Mutations at the interface of a minibinder with a bacterial DUF3788 family protein

Target, a bacterial DUF3788 family protein or one domain of it: MAITSKRSIAIDVKPISPEEIVTLAEQTWSPSPDLNFNYLLNWMARGFSQVTKVGWLTRYGPAYGGPAILFLLRNAEGKELAILVAPGEKVAEFIRQNLEEWKRNGVPFERWEVLTQTER

Starting minibinder, 70 residues: QRPFTPEERRNMLIFLRSPLRVAERQGDSPSVRAYAAYLREQIRRLETDPNATVDPGAFFDAMMRFLDGQ

A model of the two together, with the target as the first chain:
């Protein structure tokens, strides 16, 4: 009767509005608001200054597995770096300040839904 | 069974590489080394085996052990 099955983490990615990401970053409670925000800024200052994707990660973020904003960065050599930042007022304001530039540059805004799925 | 599509695999790799970079920033301690080793192994598996998966329980346990060691 019982069936043993393997489970896996999977990520479902869908478009989300930039304005909704700002709202989520500002209004979502976190046990460590803005965790990794300064780390993001430090890497951008070290040459990973191009934001190529902004995502809302629904769980397994750095603040005790809570949600986070994903920033995909690129440097001049084309190398990519992803940084997860816990929601908070600082990261929300950072997104708001850059939103129009990212929209003009065609930066995708995404919802990264982290799911558990069964494989057999 | 369904292996990841190339896009799903790429997104999973992005997801895993981010906490690895954060762990590497935290210095060189036993908890940092353990979490980084776990993440590198999952990345290696995904890069070499089209049927590789990431176990949710193992991932959560590894992350929580790392956070508790900080």
């Amino acid at each position: 009767m019982a069936i043993t099955s393997k489970r896996s983490i999977a990520i479902d990615v869908k478009p989300i509005s930039p304005e909704e990401i700002v709202t989520l970053a500002e209004q979502t409670w976190s046990p460590s608001p803005d965790l990794n925000f300064n780390y993001l800024l430090n890497w951008m200052a070290r040459g990973f200054s191009q934001v190529t994707k902004v995502g809302w990660l629904t769980r397994y973020g750095p603040a005790y597995g809570g949600p986070a904003i994903l920033f995909l960065l690129r440097n001049a050599e084309g190398k990519e770096l992803a940084i997860l930042v816990a929601p908070g007022e600082k990261v929300a304001e950072f997104i708001r300040q850059n939103l129009e530039e990212w929209k003009r540059n065609g930066v995708p805004f995404e919802r990264w839904e982290v799911l558990t799925q069964t494989e057999r | 069974q369904r292996p990841f599509t190339p896009e799903e695999r790429r997104n999973m790799l992005i997801f895993l590489r981010s906490p690895l970079r954060v762990a590497e920033r935290q210095g060189d301690s036993p908890s940092v080394r353990a979490y980084a080793a776990y993440l590198r192994e999952q990345i290696r598996r995904l890069e070499t085996d089209p049927n590789a998966t990431v176990d949710p329980g193992a991932f959560f346990d590894a992350m929580m052990r790392f956070l508790d060691g900080q």

The site lay mainly on target strands bearing the hydrophobic Ile9, Ile11, Leu57, Leu84 and Trp112, with Tyr39 contributed by a helix and Tyr60, Tyr64 and Arg120 by loops. The binder met it with helices 1 and 3 and the loop preceding each. All structures were computed, and the effect of each mutation was inferred from a prediction model's scoring of the interface, not measured. Each variant was made from and compared with the best design so far, called the template.

P19N replaced a proline in binder helix 1 that had no consistent contact with the target. The mutation was computed to be unfavorable. Asn19 formed a hydrogen bond to target Asn36, but the binder sat in a different orientation, so the loss could not be traced to one contact.

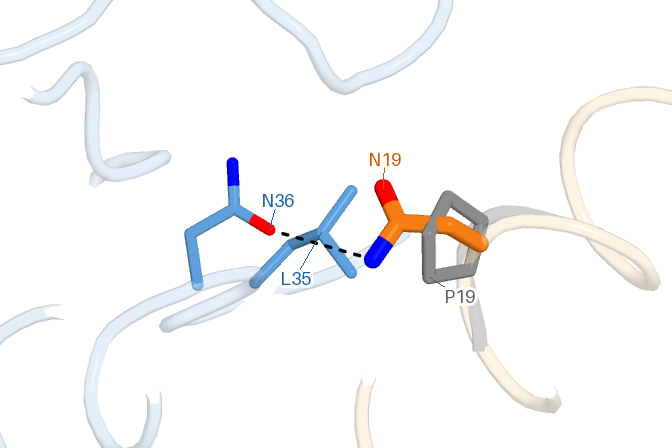
P19N near target Leu35 and Asn36, with the old side chain in gray, the new one in orange and target residues in blue. Dashes in these pictures mark polar contacts in a single prediction; the text counts only contacts that most of the models share.

F4Y and M12L changed the N-terminal loop, where Phe4 grazed target Ser8, Ile9 and Ala10, and helix 1, where Met12 rested on target Ile9 and Ile11. This variant was expected to be a stronger binder and became the template. Tyr4 packed against Ile9 and hydrogen-bonded to its backbone, while Leu12 touched both isoleucines only lightly. The added hydroxyl may have anchored the loop to the strand, although neither mutation was tested alone.

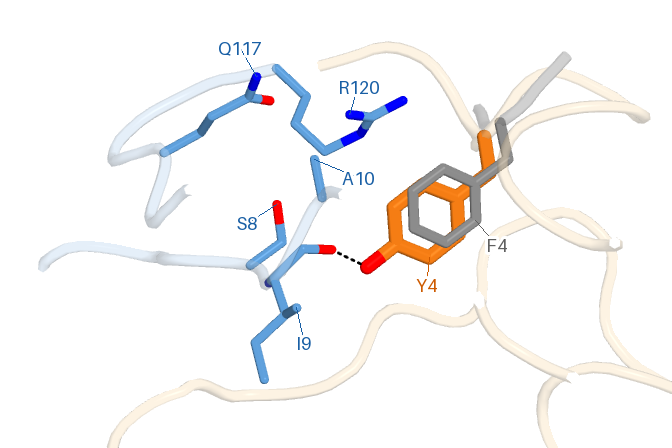
F4Y with target Ser8, Ile9 and Ala10.

F59N altered a helix 3 residue that lay against target Ile9 and Tyr60. It was expected to reduce affinity greatly, and the binder could no longer be placed reliably. A small polar amide probably could not replace a ring spanning two largely nonpolar side chains.

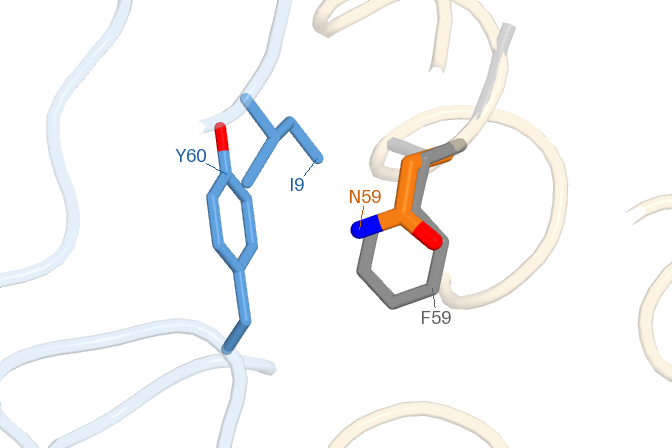
F59N with target Ile9 and Tyr60.

In the N-terminal loop, R2L replaced an arginine in marginal contact with target Arg120. The variant was superior by the score and was carried forward. Leu2 found no stable partner, so the gain may have come from removing a positive charge near another.

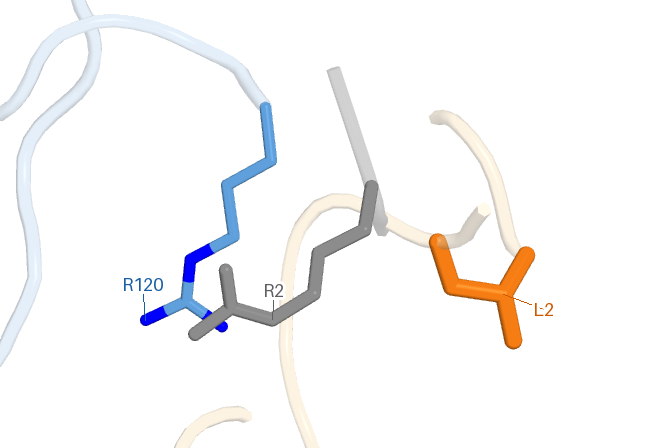
R2L beside target Arg120.

N11H and F15M were combined in helix 1, where Asn11 had contacted target Trp112 and Phe15 had contacted target Ile11, Leu57 and Tyr60. Together they were computed to be highly unfavorable. The binder shifted, His11 additionally reached target Ile11 and Val13, and Met15 exchanged Tyr60 for Trp112. A flexible methionine may have filled this hydrophobic patch less well than a flat ring, but the histidine could also have been responsible.

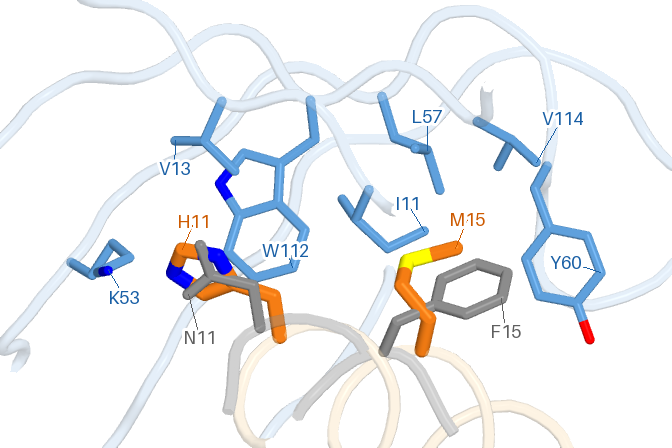
N11H and F15M among target Ile11, Val13, Leu57, Tyr60 and Trp112.

L12E and R25K changed helix 1 residues that rested on target Ile11 and Tyr39, respectively. A much weaker binder was expected, and no dependable binding mode emerged. Placing a carboxylate against isoleucine was a plausible cost, as was losing the flat guanidinium group beside a tyrosine ring.

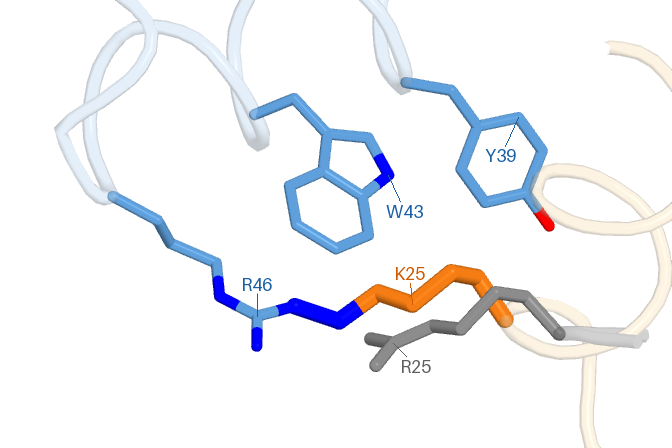
R25K with target Tyr39, Trp43 and Arg46.

L12E was also paired with F15Y, so that both binder side chains on target Ile11 changed. This variant was far inferior by the score and had no well-defined position on the target. Glutamate at position 12 was again a suspect, which left the effect of the tyrosine hydroxyl unresolved.

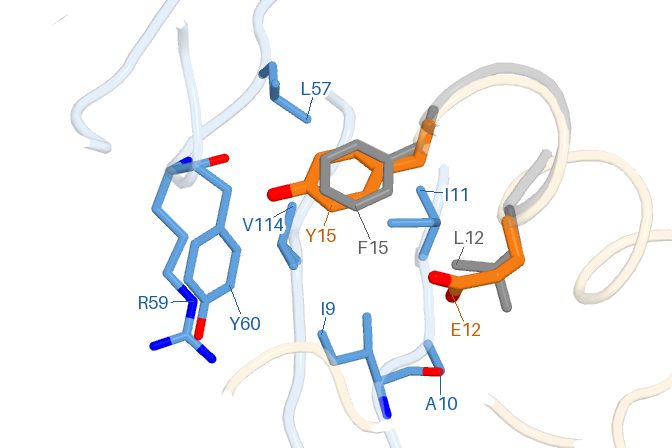
L12E and F15Y with target Ile9, Ile11, Leu57 and Tyr60.

Y4E and F15D put acids in place of the tyrosine bonded to the target Ile9 backbone and the phenylalanine on target Ile11, Leu57 and Tyr60. The pair was expected to reduce affinity sharply. The modelled complex was uncertain, presumably because short, charged side chains are costly to bury on a nonpolar surface.

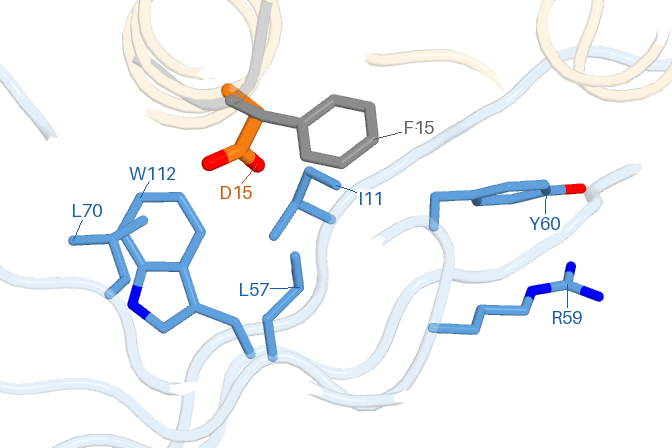
F15D with target Ile11, Leu57 and Tyr60.

P19N was next combined with L67M in helix 3. Pro19 had only brushed target Leu84, and Leu67 had leaned on target Tyr64. The combination was computed to be highly favorable, and both mutations entered the template. Met67 stayed on Tyr64, and Asn19 lightly touched target Tyr60 and Leu84. Elsewhere, binder Arg21 gained contact with target Ile83 and a hydrogen bond to the target Ala82 backbone, suggesting a better seating of helix 1. Because P19N alone had been unfavorable in the starting design, the gain could have reflected Met67, the pairing or the intervening mutations.

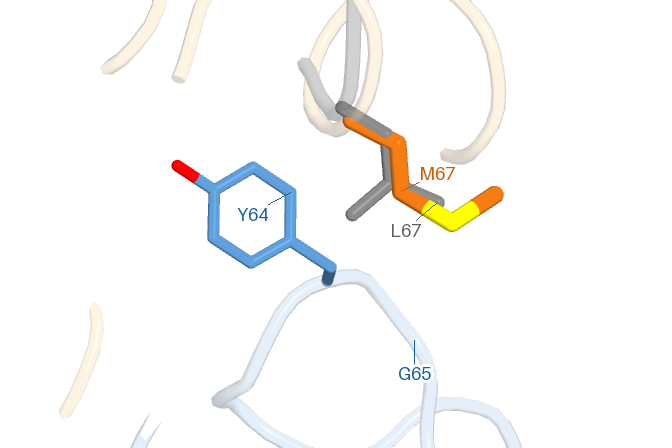
L67M with target Tyr64 and Gly65.

Y4L and N11D replaced the loop tyrosine, which contacted target Ser8 and the Ile9 backbone, and the asparagine on target Trp112. By the score, the variant was far inferior to the new template. Its placement was unreliable, perhaps because a leucine side chain cannot hydrogen-bond to the strand, or because aspartate brought a charge against the indole ring.

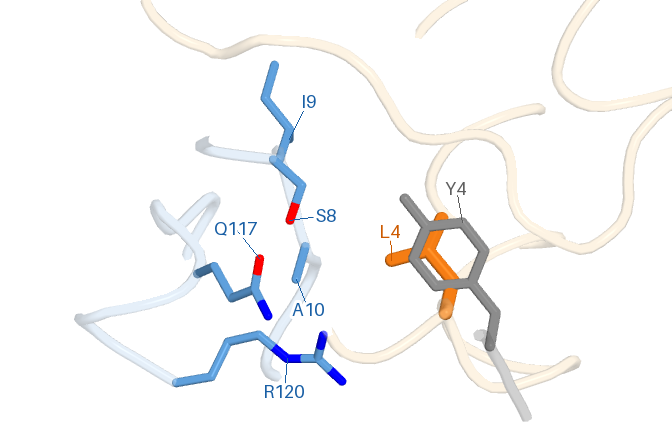
Y4L with target Ser8, Ile9 and Ala10.

F15R and R21Q both lay in helix 1. Phe15 by now also reached target Val114, while Arg21 engaged target Tyr39, Leu81, Ala82 and Ile83. The result was expected to be a far weaker binder, with no trustworthy model of the complex. Charge in the hydrophobic patch and the shorter reach of glutamine were both possible causes.

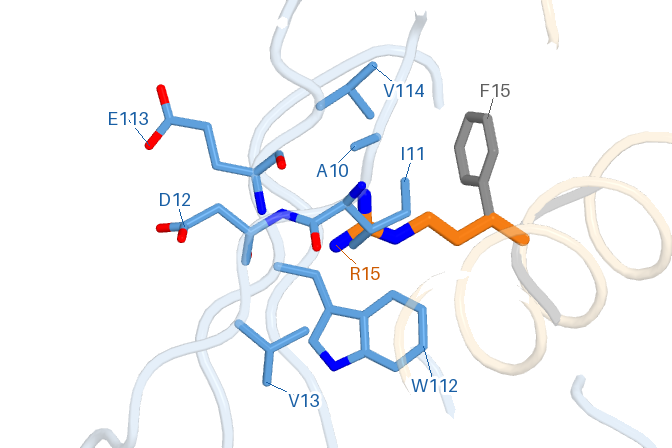
F15R with target Ile11, Trp112 and Val114.

E8V replaced a helix 1 glutamate that formed a salt bridge with target Arg120. This single mutation was expected to reduce affinity substantially. Val8 settled against target Ala10, and the salt bridge between binder Arg10 and target Glu80 also disappeared. A small hydrophobic contact apparently did not make up for the lost charge pairs.

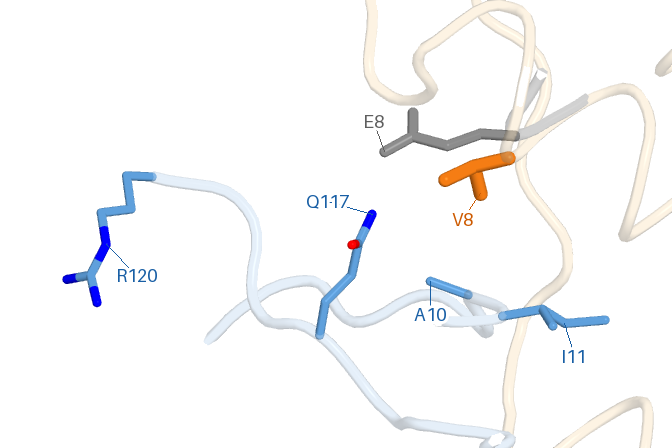
E8V with target Ala10 and Arg120.

E8F changed the same partner of Arg120, and F60L changed a helix 3 residue that only skimmed target Tyr60. The two were computed to be strongly unfavorable, leaving the binding mode unresolved. Loss of the salt bridge would agree with E8V, though a cost from Leu60 was not excluded.

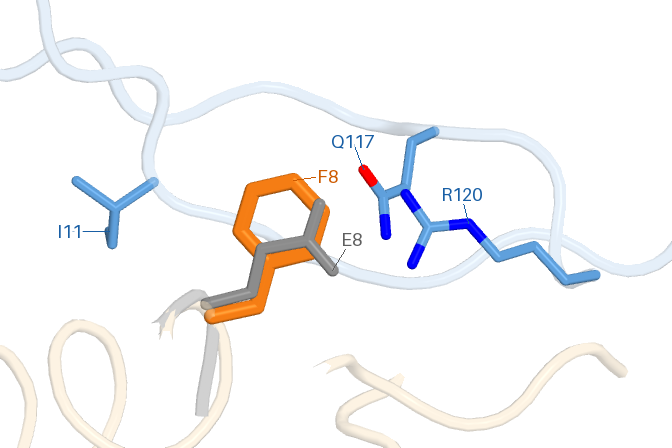
E8F with target Ile11, Gln117 and Arg120.

L2F and F15P replaced a loop leucine at the fringe of target Arg120 and the ring on target Ile11, Leu57, Tyr60 and Val114. The variant was markedly inferior by the score and could not be positioned with confidence. Proline probably both vacated the patch and distorted helix 1, although its effect was not isolated.

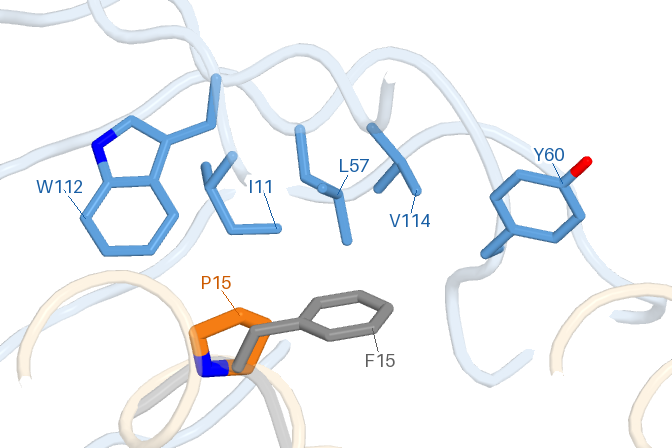
F15P with target Ile11, Leu57, Tyr60 and Val114.

S18L altered a helix 1 serine lying against target Ala82 and Leu84, and D55E altered a loop aspartate in slight contact with target Ile9. Affinity was expected to be much reduced. Leu18 additionally reached target Leu70 and Glu55 grazed target Arg7, but binder Asn11 and Arg10 lost their contacts with target Trp112 and Glu80. The bulkier leucine may have displaced helix 1.

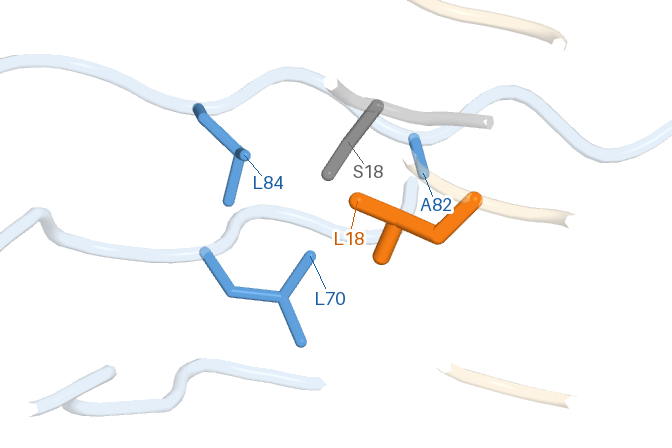
S18L with target Leu70, Ala82 and Leu84.

L2M changed the leucine near target Arg120, while P56Y replaced a helix 3 proline nestled against target Arg7, Ser8, Ile9 and Thr116. This variant was expected to be a weaker binder. Met2 made no lasting contact, and Tyr56 formed a backbone hydrogen bond with Arg7 and another hydrogen bond with target Tyr60. However, the binder lost its Glu8 salt bridge and Arg21 hydrogen bond, suggesting that the larger ring was accommodated at the expense of helix 1.

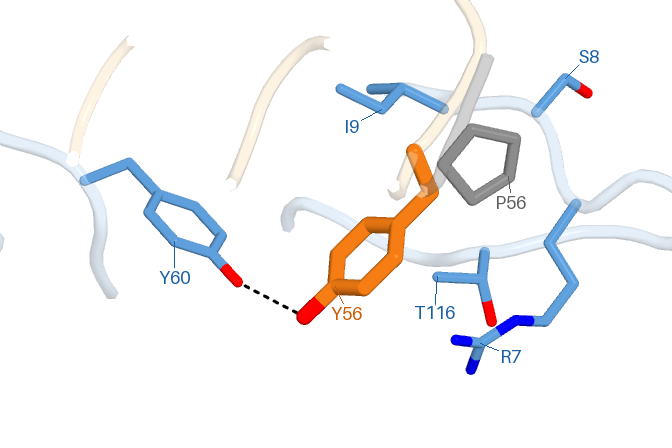
P56Y with target Arg7, Ser8, Ile9, Tyr60 and Thr116.

The best design carried R2L, F4Y, M12L, P19N and L67M. It had a confidently predicted interface and was expected to be a much stronger binder than the starting design.

Its sequence was: QLPYTPEERRNLLIFLRSNLRVAERQGDSPSVRAYAAYLREQIRRLETDPNATVDPGAFFDAMMRFMDGQ

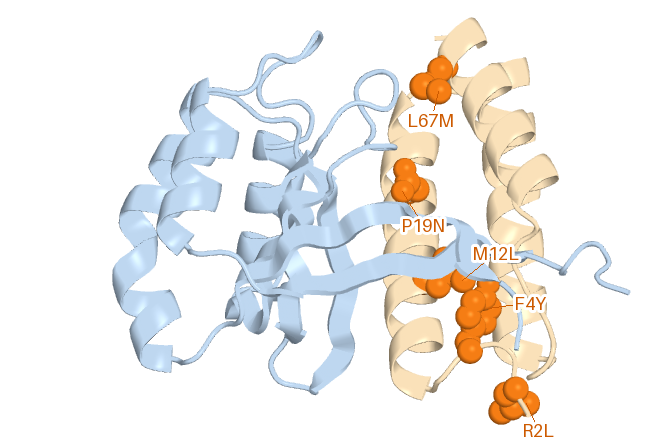
The final complex, with the target in pale blue, the binder in pale orange and the mutated side chains as orange spheres.

Overall, the predictions favored a binder that covered the target's Ile9, Ile11, Leu57 and Tyr60 with hydrophobic side chains: phenylalanine at 59 and, on the evidence of paired mutations only, phenylalanine at 15 and leucine at 12. Around this core they favored polar anchors, namely Tyr4 on the target Ile9 backbone, Glu8 opposite target Arg120, and Arg21 on the target Ala82 backbone. The preferred design also had an uncharged residue at 2, Asn11 on target Trp112, and Met67, introduced with Asn19, on target Tyr64. The predictions disfavored variants that put charged or small polar residues in the core, removed the acid at 8, or enlarged the compact Ser18 or Pro56, even when new contacts formed.